Designing a nanobody against molybdopterin converting factor subunit 1

Target, molybdopterin converting factor subunit 1 from Methanomicrobia: MKVEVRFFARCREIVGEKQRAVELEDGMTLKDFKDLLMREYPALKRLTLLISLNHAYADPEAKLKDQDEIAVFPPVSGG

Starting nanobody binder, numbered sequentially along the chain: QVQLQESGGGLVQAGGSLRLSCAASGRLSSDAEMGWFRQAPGTEREFVAAIFREDEFEYYADSVKGRFTISIDKAKNTVYLQMNSLKPEDTAVYYCAALDYVDPDTDIVYWGQGTQVTVSS

Structure prediction before any mutation:
């Protein structure tokens, strides 16, 4: 499956891109995606990351679907 | 230094609409984020919606998605929350917040004073 990933704030600086398409295995969860991202970009491990799914907060166990929109950024306040 | 001023709160019947505004005085960086939180009596402050200023990319709490729309006028440094299909459980003080990423080691959070929204049945 293919998802669209956007990066904001400090995450954009670490990744070096505003967005990219990512090919994922079927059945991956949002948590699995976060783990994958931190393996590809180890500098993200220094941050607390918030990941939105289709413009909303989502359960880490939510399963990703083809054409999902994911955004990655540090959390707003309380982070 | 940034100050936030909310307006637009009030009393509305269930099913009604309100539009909140939050004007920021001062300068925010291009990657700053503005948003709304709310707090009902006896509860913790909860996230409602936020928007990244430069990209105009927004996201919502699950409980308001589809009913609320956040938008921004970058020229006025003003964020809006259009609240439609209001329910009594939306009753709360709504706080504007801004998160400015001006320093790699420091995030700065600004809070408004709050505006009351009351939804009657």

The structures here are computed, and every statement about binding is inferred from them rather than measured.

1. Binder E33, in CDR1, only grazes target loop residues P74 and V76. What does E33Q do to the starting design? Prediction: Predicted affinity rises, and this variant becomes the running best. Q33 hydrogen-bonds to the backbone of target P74 and rests against V76, while binder D31 and Y101 gain contacts with target A9 and R10, respectively. The likely reason is that an amide can donate a hydrogen bond to a backbone carbonyl, which a carboxylate cannot.

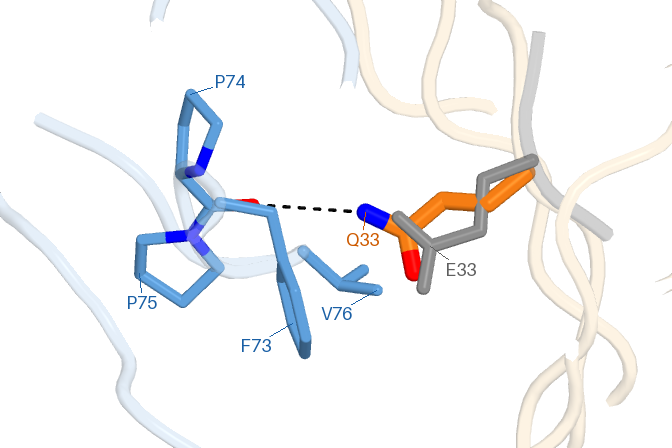
E33Q beside target P74 and V76, with the old side chain gray, the new one orange and target residues blue. Here and below, any dashes link polar atoms that lie close in one sampled model; the description keeps to bonds found in a majority of the models.

2. Binder F57, in CDR2, lies against target R6, F8, H55 and A71, while binder A97, in CDR3, has no steady contact. What follows from F57W/A97V? Prediction: The pair is predicted to strengthen binding, and both mutations are kept. W57 covers the same patch, V97 reaches target V76, and binder F37 meets target S77, though binder Y101 leaves target R10. Either larger side chain could help by burying more nonpolar surface.

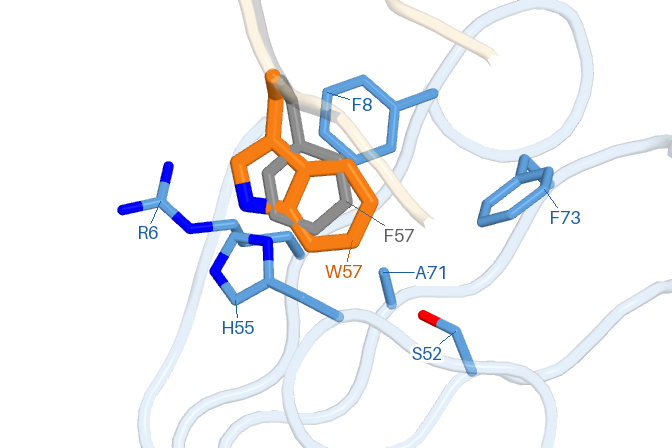
F57W among target R6, F8, H55 and A71.

3. Binder D55, in CDR2, touches target F8 and forms a salt bridge with R12; binder D105, in CDR3, skims target R10. How does D55W/D105E fare? Prediction: Predicted affinity falls sharply. The variant cannot be placed reliably on the target. Trading a salt bridge for a bulky ring is a plausible cause, but D105E may contribute.

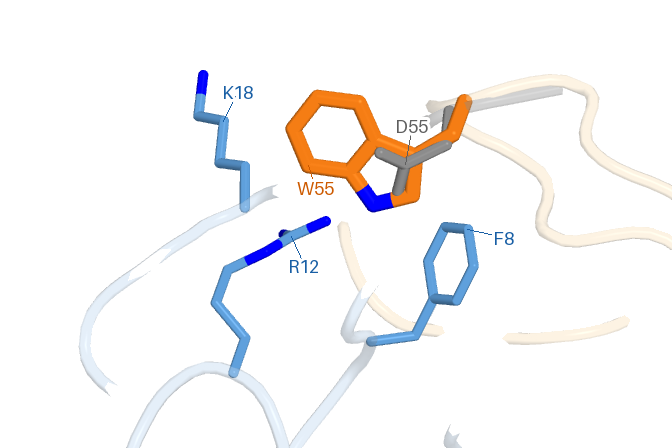
D55W near target F8, R12 and K18.

4. Binder Q33 contacts target P74 and V76, and binder W57 covers the patch around target F8. What happens when Q33E/W57F restores their starting residues? Prediction: Predicted binding is reduced, so Q33 and W57 stay. F57 reaches the same partners, but the hydrogen bond to target P74 disappears. Binder D31, F37 and V97 also lose contact with target A9, S77 and V76, respectively, suggesting that V97 depends on how other residues seat the binder.

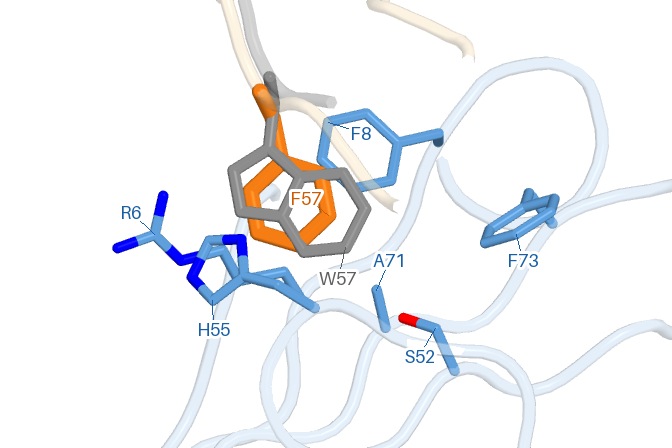
W57F facing target R6, F8, H55 and A71.

5. In the binder's CDR2, F52 meets target F8 and F73, and Y59 meets target L50, H55, Y57 and F73; binder Q33 bonds to target P74. What does Q33N/F52Y/Y59H do? Prediction: The variant comes out far behind in the prediction. No dependable binding arrangement emerges. A shorter amide and more polar rings may suit this largely nonpolar surface poorly, although their effects cannot be separated here.

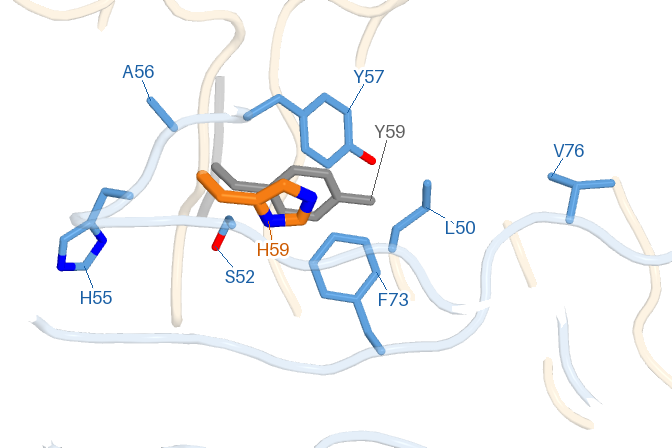
Y59H near target L50, H55, Y57 and F73.

6. In the binder's CDR3, Y101 touches target A9 and P74, bonding to the latter's backbone, and D107 pairs with target R10. What if both change along with binder F52, the neighbor of target F8 and F73, in F52I/Y101R/D107E? Prediction: These mutations are predicted to destabilize the complex greatly. The contacts are too uncertain to read. Removing two aromatic rings may cost packing, and the new arginine may repel target R10.

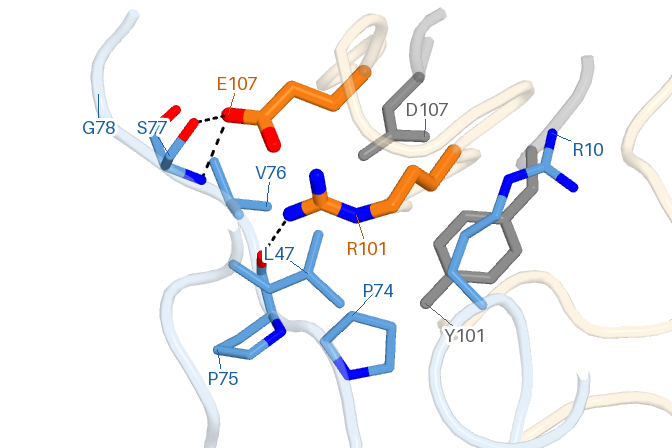
Y101R/D107E with target R10, P74, V76 and S77.

7. Binder F52 and W57 both touch target F8, while binder Y101 sits against target A9 and P74. How does F52L/W57I/Y101W compare with the running best? Prediction: Predicted binding is greatly reduced. The binder finds no convincing placement. Branched side chains may be poor substitutes for flat rings around target F8, and the larger W101 may also be hard to accommodate.

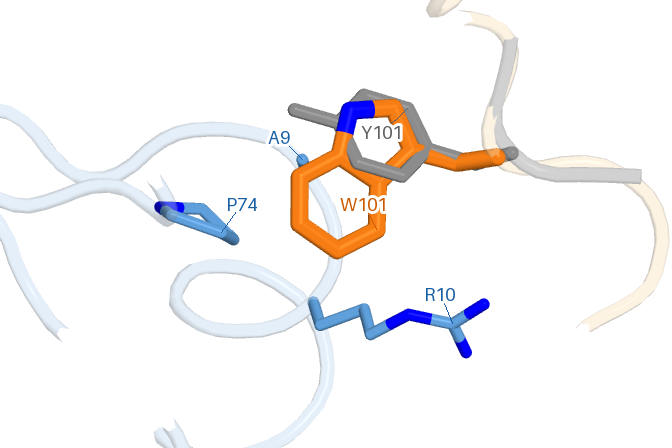
Y101W, laid onto the earlier design's pose, near target A9, R10 and P74.

8. Binder L99, in CDR3, leans on target V76. What comes of trimming it with L99A? Prediction: Predicted binding is improved, and L99A joins the running best. Alanine still touches target V76, so the contacts alone do not explain the gain. Possibly the smaller side chain eases crowding where binder Q33, F37 and V97 also gather.

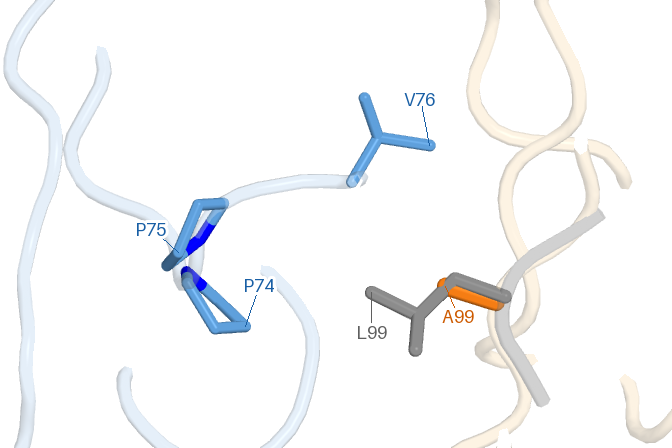
L99A beside target P74, P75 and V76.

9. Binder Y59 lies against target H55, Y57 and F73. What is the effect of removing its hydroxyl with Y59F? Prediction: Predicted affinity falls. The ring keeps its partners, but binder Q33 loses its hydrogen bond to the backbone of target P74. The hydroxyl may therefore help position the binder against that loop.

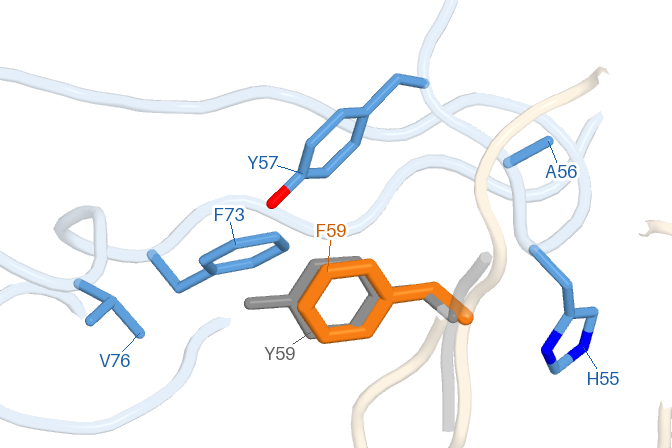
Y59F among target H55, Y57, F73 and V76.

10. Binder E58, in CDR2, makes a backbone hydrogen bond to target H55. In CDR3, binder P104 brushes target R10, with which binder D107 forms a salt bridge. What does E58P/P104S/D107E bring? Prediction: Predicted binding is essentially unchanged, and the running best stands. P58 keeps the backbone bond and nestles against target H55, S104 hydrogen-bonds to target E13, and E107 to target S77. Binder F37 and W111 reach target G78. These gains may be offset by losing both the salt bridge and binder D103's backbone bond to target R10.

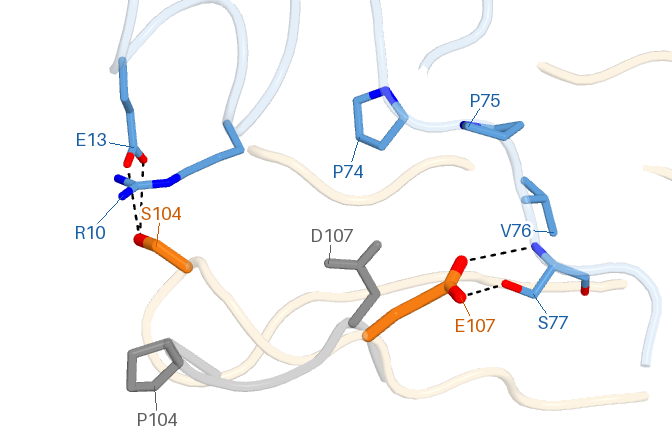
P104S/D107E with target R10, E13 and S77.

11. Binder D55 touches target F8 and pairs with the charge of target R12. What does D55P do? Prediction: The mutation is predicted to weaken binding. Proline retains the F8 contact but cannot form the salt bridge. Binder D31 pairs with target R12 instead, apparently without making up for the lost charge or the added backbone constraint.

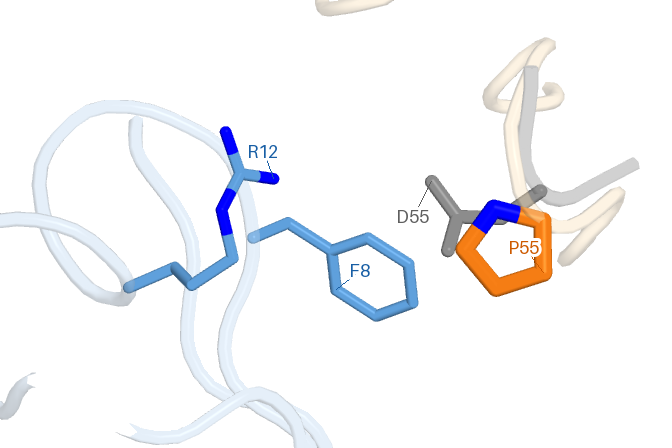
D55P next to target F8 and R12.

12. Binder Q33 hydrogen-bonds to the backbone of target P74 and touches V76. How does Q33T fare? Prediction: This variant comes out behind in the prediction. Threonine still meets target V76, but the hydrogen bond is gone, probably because its side chain is too short. Reach seems to matter here as well as polarity.

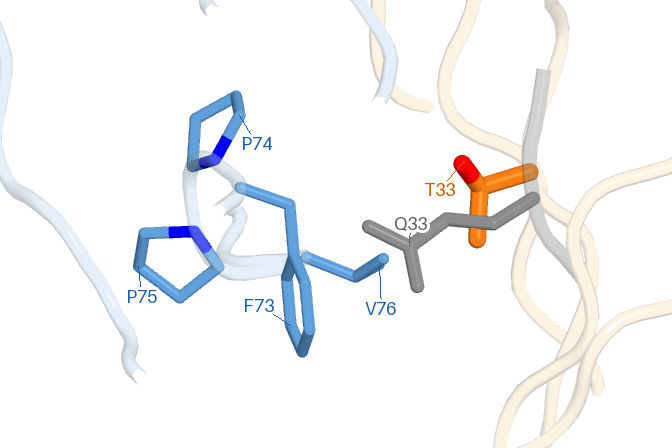
Q33T alongside target F73, P74, P75 and V76.

13. Binder F52 rests on target F8 and F73, and binder D55 contacts target F8 and R12. What follows from F52Y/D55E? Prediction: Predicted binding is reduced. Yet both positions keep their contacts, Y52 adds a hydrogen bond to the backbone of target P74, and binder D31 gains a salt bridge with target R12. The contacts do not account for the loss; burying a hydroxyl or fitting a longer acid may carry a cost.

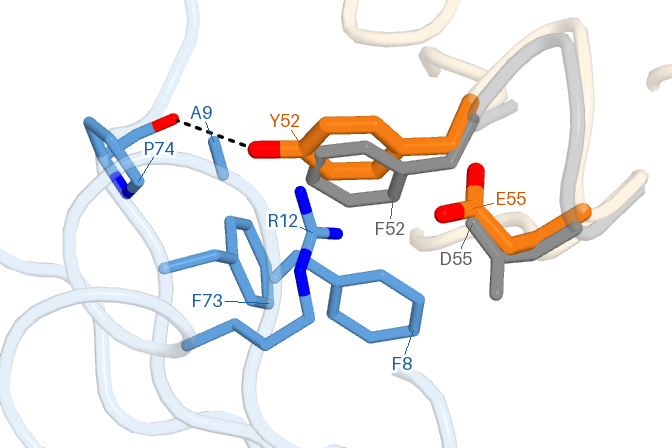
F52Y/D55E with target F8, R12, F73 and P74.

14. Binder W57 spans target strand residues R6, F8 and A71 and loop residue H55. What happens with W57M? Prediction: Predicted affinity falls steeply. No trustworthy complex is modelled, and here a single mutation is responsible. Methionine is hydrophobic but narrow and flexible, so this patch probably needs the broad, rigid face that tryptophan or phenylalanine supplies.

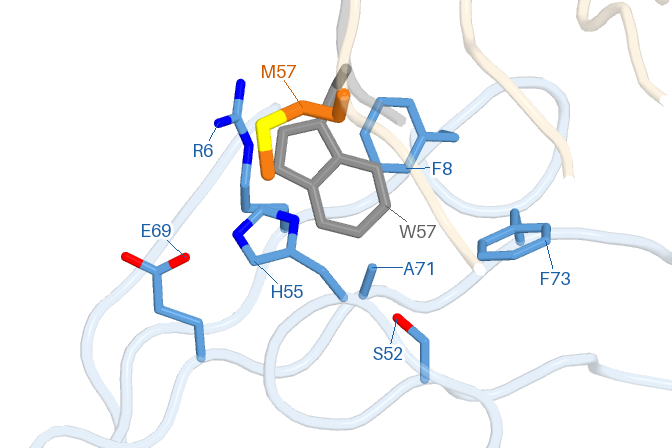
W57M amid target R6, F8, H55 and A71.

15. Binder E58 bonds through its backbone to target H55, and binder V109, in CDR3, lightly touches target V76 and G78. What does E58P/V109A do? Prediction: The pair is predicted to destabilize the complex. P58 preserves the backbone bond, while A109 keeps only a faint contact with target V76. Such small contact changes give no clear explanation, and neither mutation can be singled out.

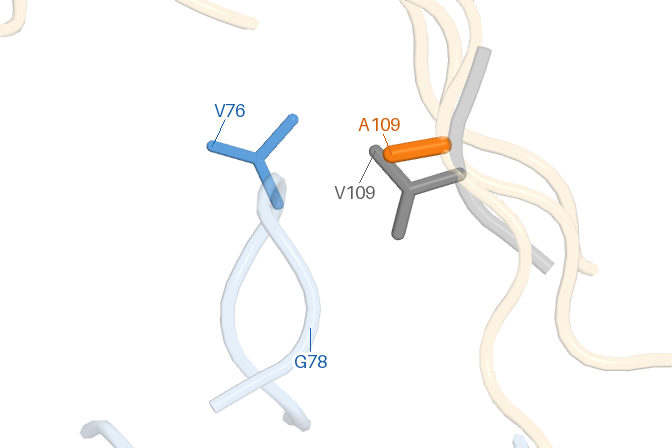
V109A near target V76 and G78.

16. Binder Y59 contacts target H55, Y57 and F73, and binder Y101 contacts target A9 and P74. How does Y59R/Y101F compare? Prediction: It is predicted to weaken binding severely. The binder's position becomes uncertain. Putting a flexible, charged arginine among the target's rings seems the likelier cause, though the loss of the Y101 hydroxyl is not tested alone.

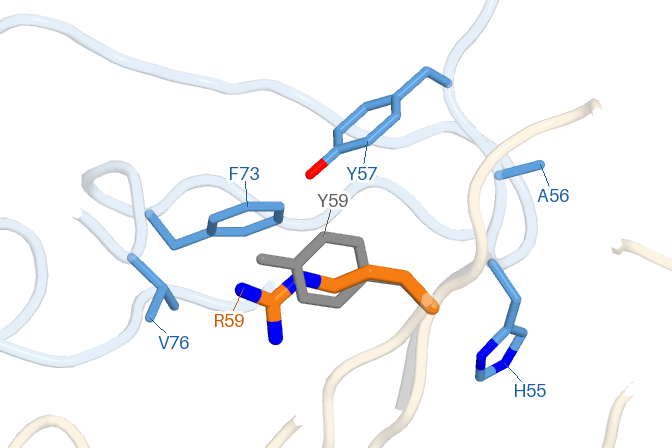
Y59R facing target H55, Y57 and F73.

17. Binder D31, in CDR1, touches target A9 and sits near the like charge of target E13; binder Y101 meets target A9 and P74. What results from D31E/Y101R? Prediction: Predicted affinity falls. E31 loses the A9 contact and remains near E13. R101 forms a salt bridge with target E13 but lies against positively charged target R10, which loses its bond to binder D103's backbone. Repulsion and lost packing may outweigh the salt bridge and new contacts elsewhere with target A56 and V76.

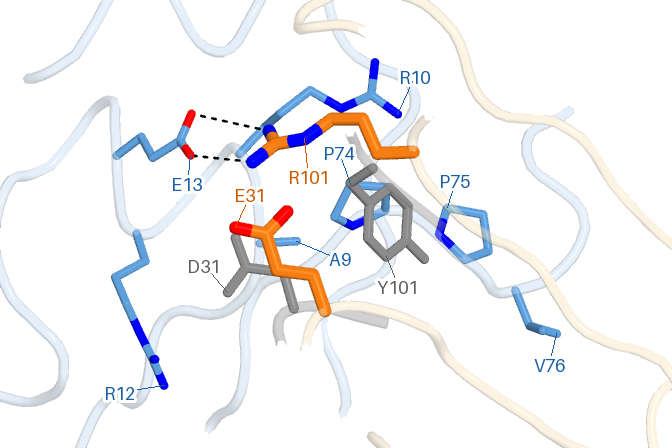
D31E/Y101R with target A9, R10, E13 and P74.

18. Binder W57 covers target R6, F8, H55 and A71. What does W57I do by itself? Prediction: The variant comes out far behind in the prediction. It settles into no reliable orientation on the target. As with methionine, hydrophobicity without an aromatic ring appears insufficient, and this mutation could be enough to explain the outcome of variant 7.

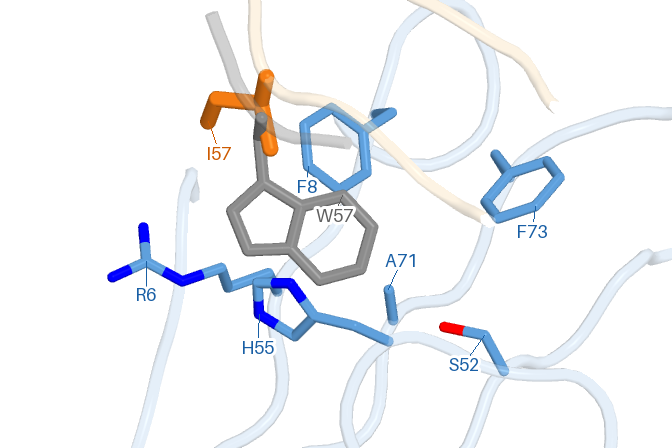
W57I beside target R6, F8, H55 and A71.

19. Binder R53, in CDR2, has no steady target contact, binder D107 pairs with target R10, and binder V109 grazes target V76 and G78. What does R53V/D107E/V109A do? Prediction: The combination is predicted to stabilize the complex and becomes the running best. E107 trades the salt bridge for packing and hydrogen bonds at target S77, plus a bond to the backbone of target G79. Binder A109 and W111 settle against target G78, and binder P104 against target R10, while binder Y101 and D103 lose their links to target A9 and R10, respectively. V53 still has no steady partner. A closer fit to the target's tail may explain the gain, but no mutation earns sole credit: D107E and V109A each appear earlier in variants that bring no improvement.

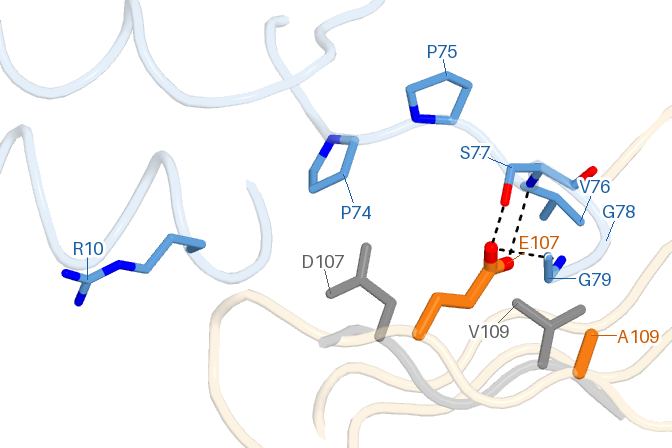
D107E/V109A with target R10, S77, G78 and G79.

The overall best design carries E33Q/R53V/F57W/A97V/L99A/D107E/V109A and comes out far ahead of the start in the prediction, with a confidently modelled interface.

Final sequence: QVQLQESGGGLVQAGGSLRLSCAASGRLSSDAQMGWFRQAPGTEREFVAAIFVEDEWEYYADSVKGRFTISIDKAKNTVYLQMNSLKPEDTAVYYCVAADYVDPDTEIAYWGQGTQVTVSS

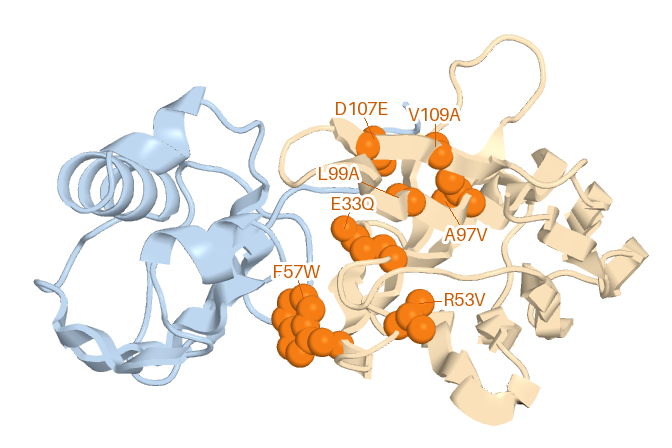
The whole final complex, with the target pale blue, the binder pale orange and side chains that differ from the start as orange spheres.

The predictions favor an aromatic CDR2 face over target F8, H55, Y57 and F73, built from binder F52, W57 and Y59. Single mutations show that position 57 does poorly without a ring and that position 59 prefers tyrosine to phenylalanine. Beside this face, binder D55 supplies a short acid for target R12, and the backbone of binder E58 and Y60 hydrogen-bonds to the target loop around H55.

Along the target's tail, the predictions favor glutamine at binder position 33, long enough to donate a hydrogen bond to target P74, and compact nonpolar residues, binder V97 and A99, around target V76. Binder E107 and A109 suit target S77 through G79, at least in company with V53.

They disfavor aliphatic replacements at binder position 57, proline at 55 and a shorter side chain at 33, as well as combinations that put arginine at 59 or 101 or replace F52. Extra hydrogen bonds and salt bridges do not by themselves ensure higher predicted affinity, so each needs weighing against the contacts it displaces.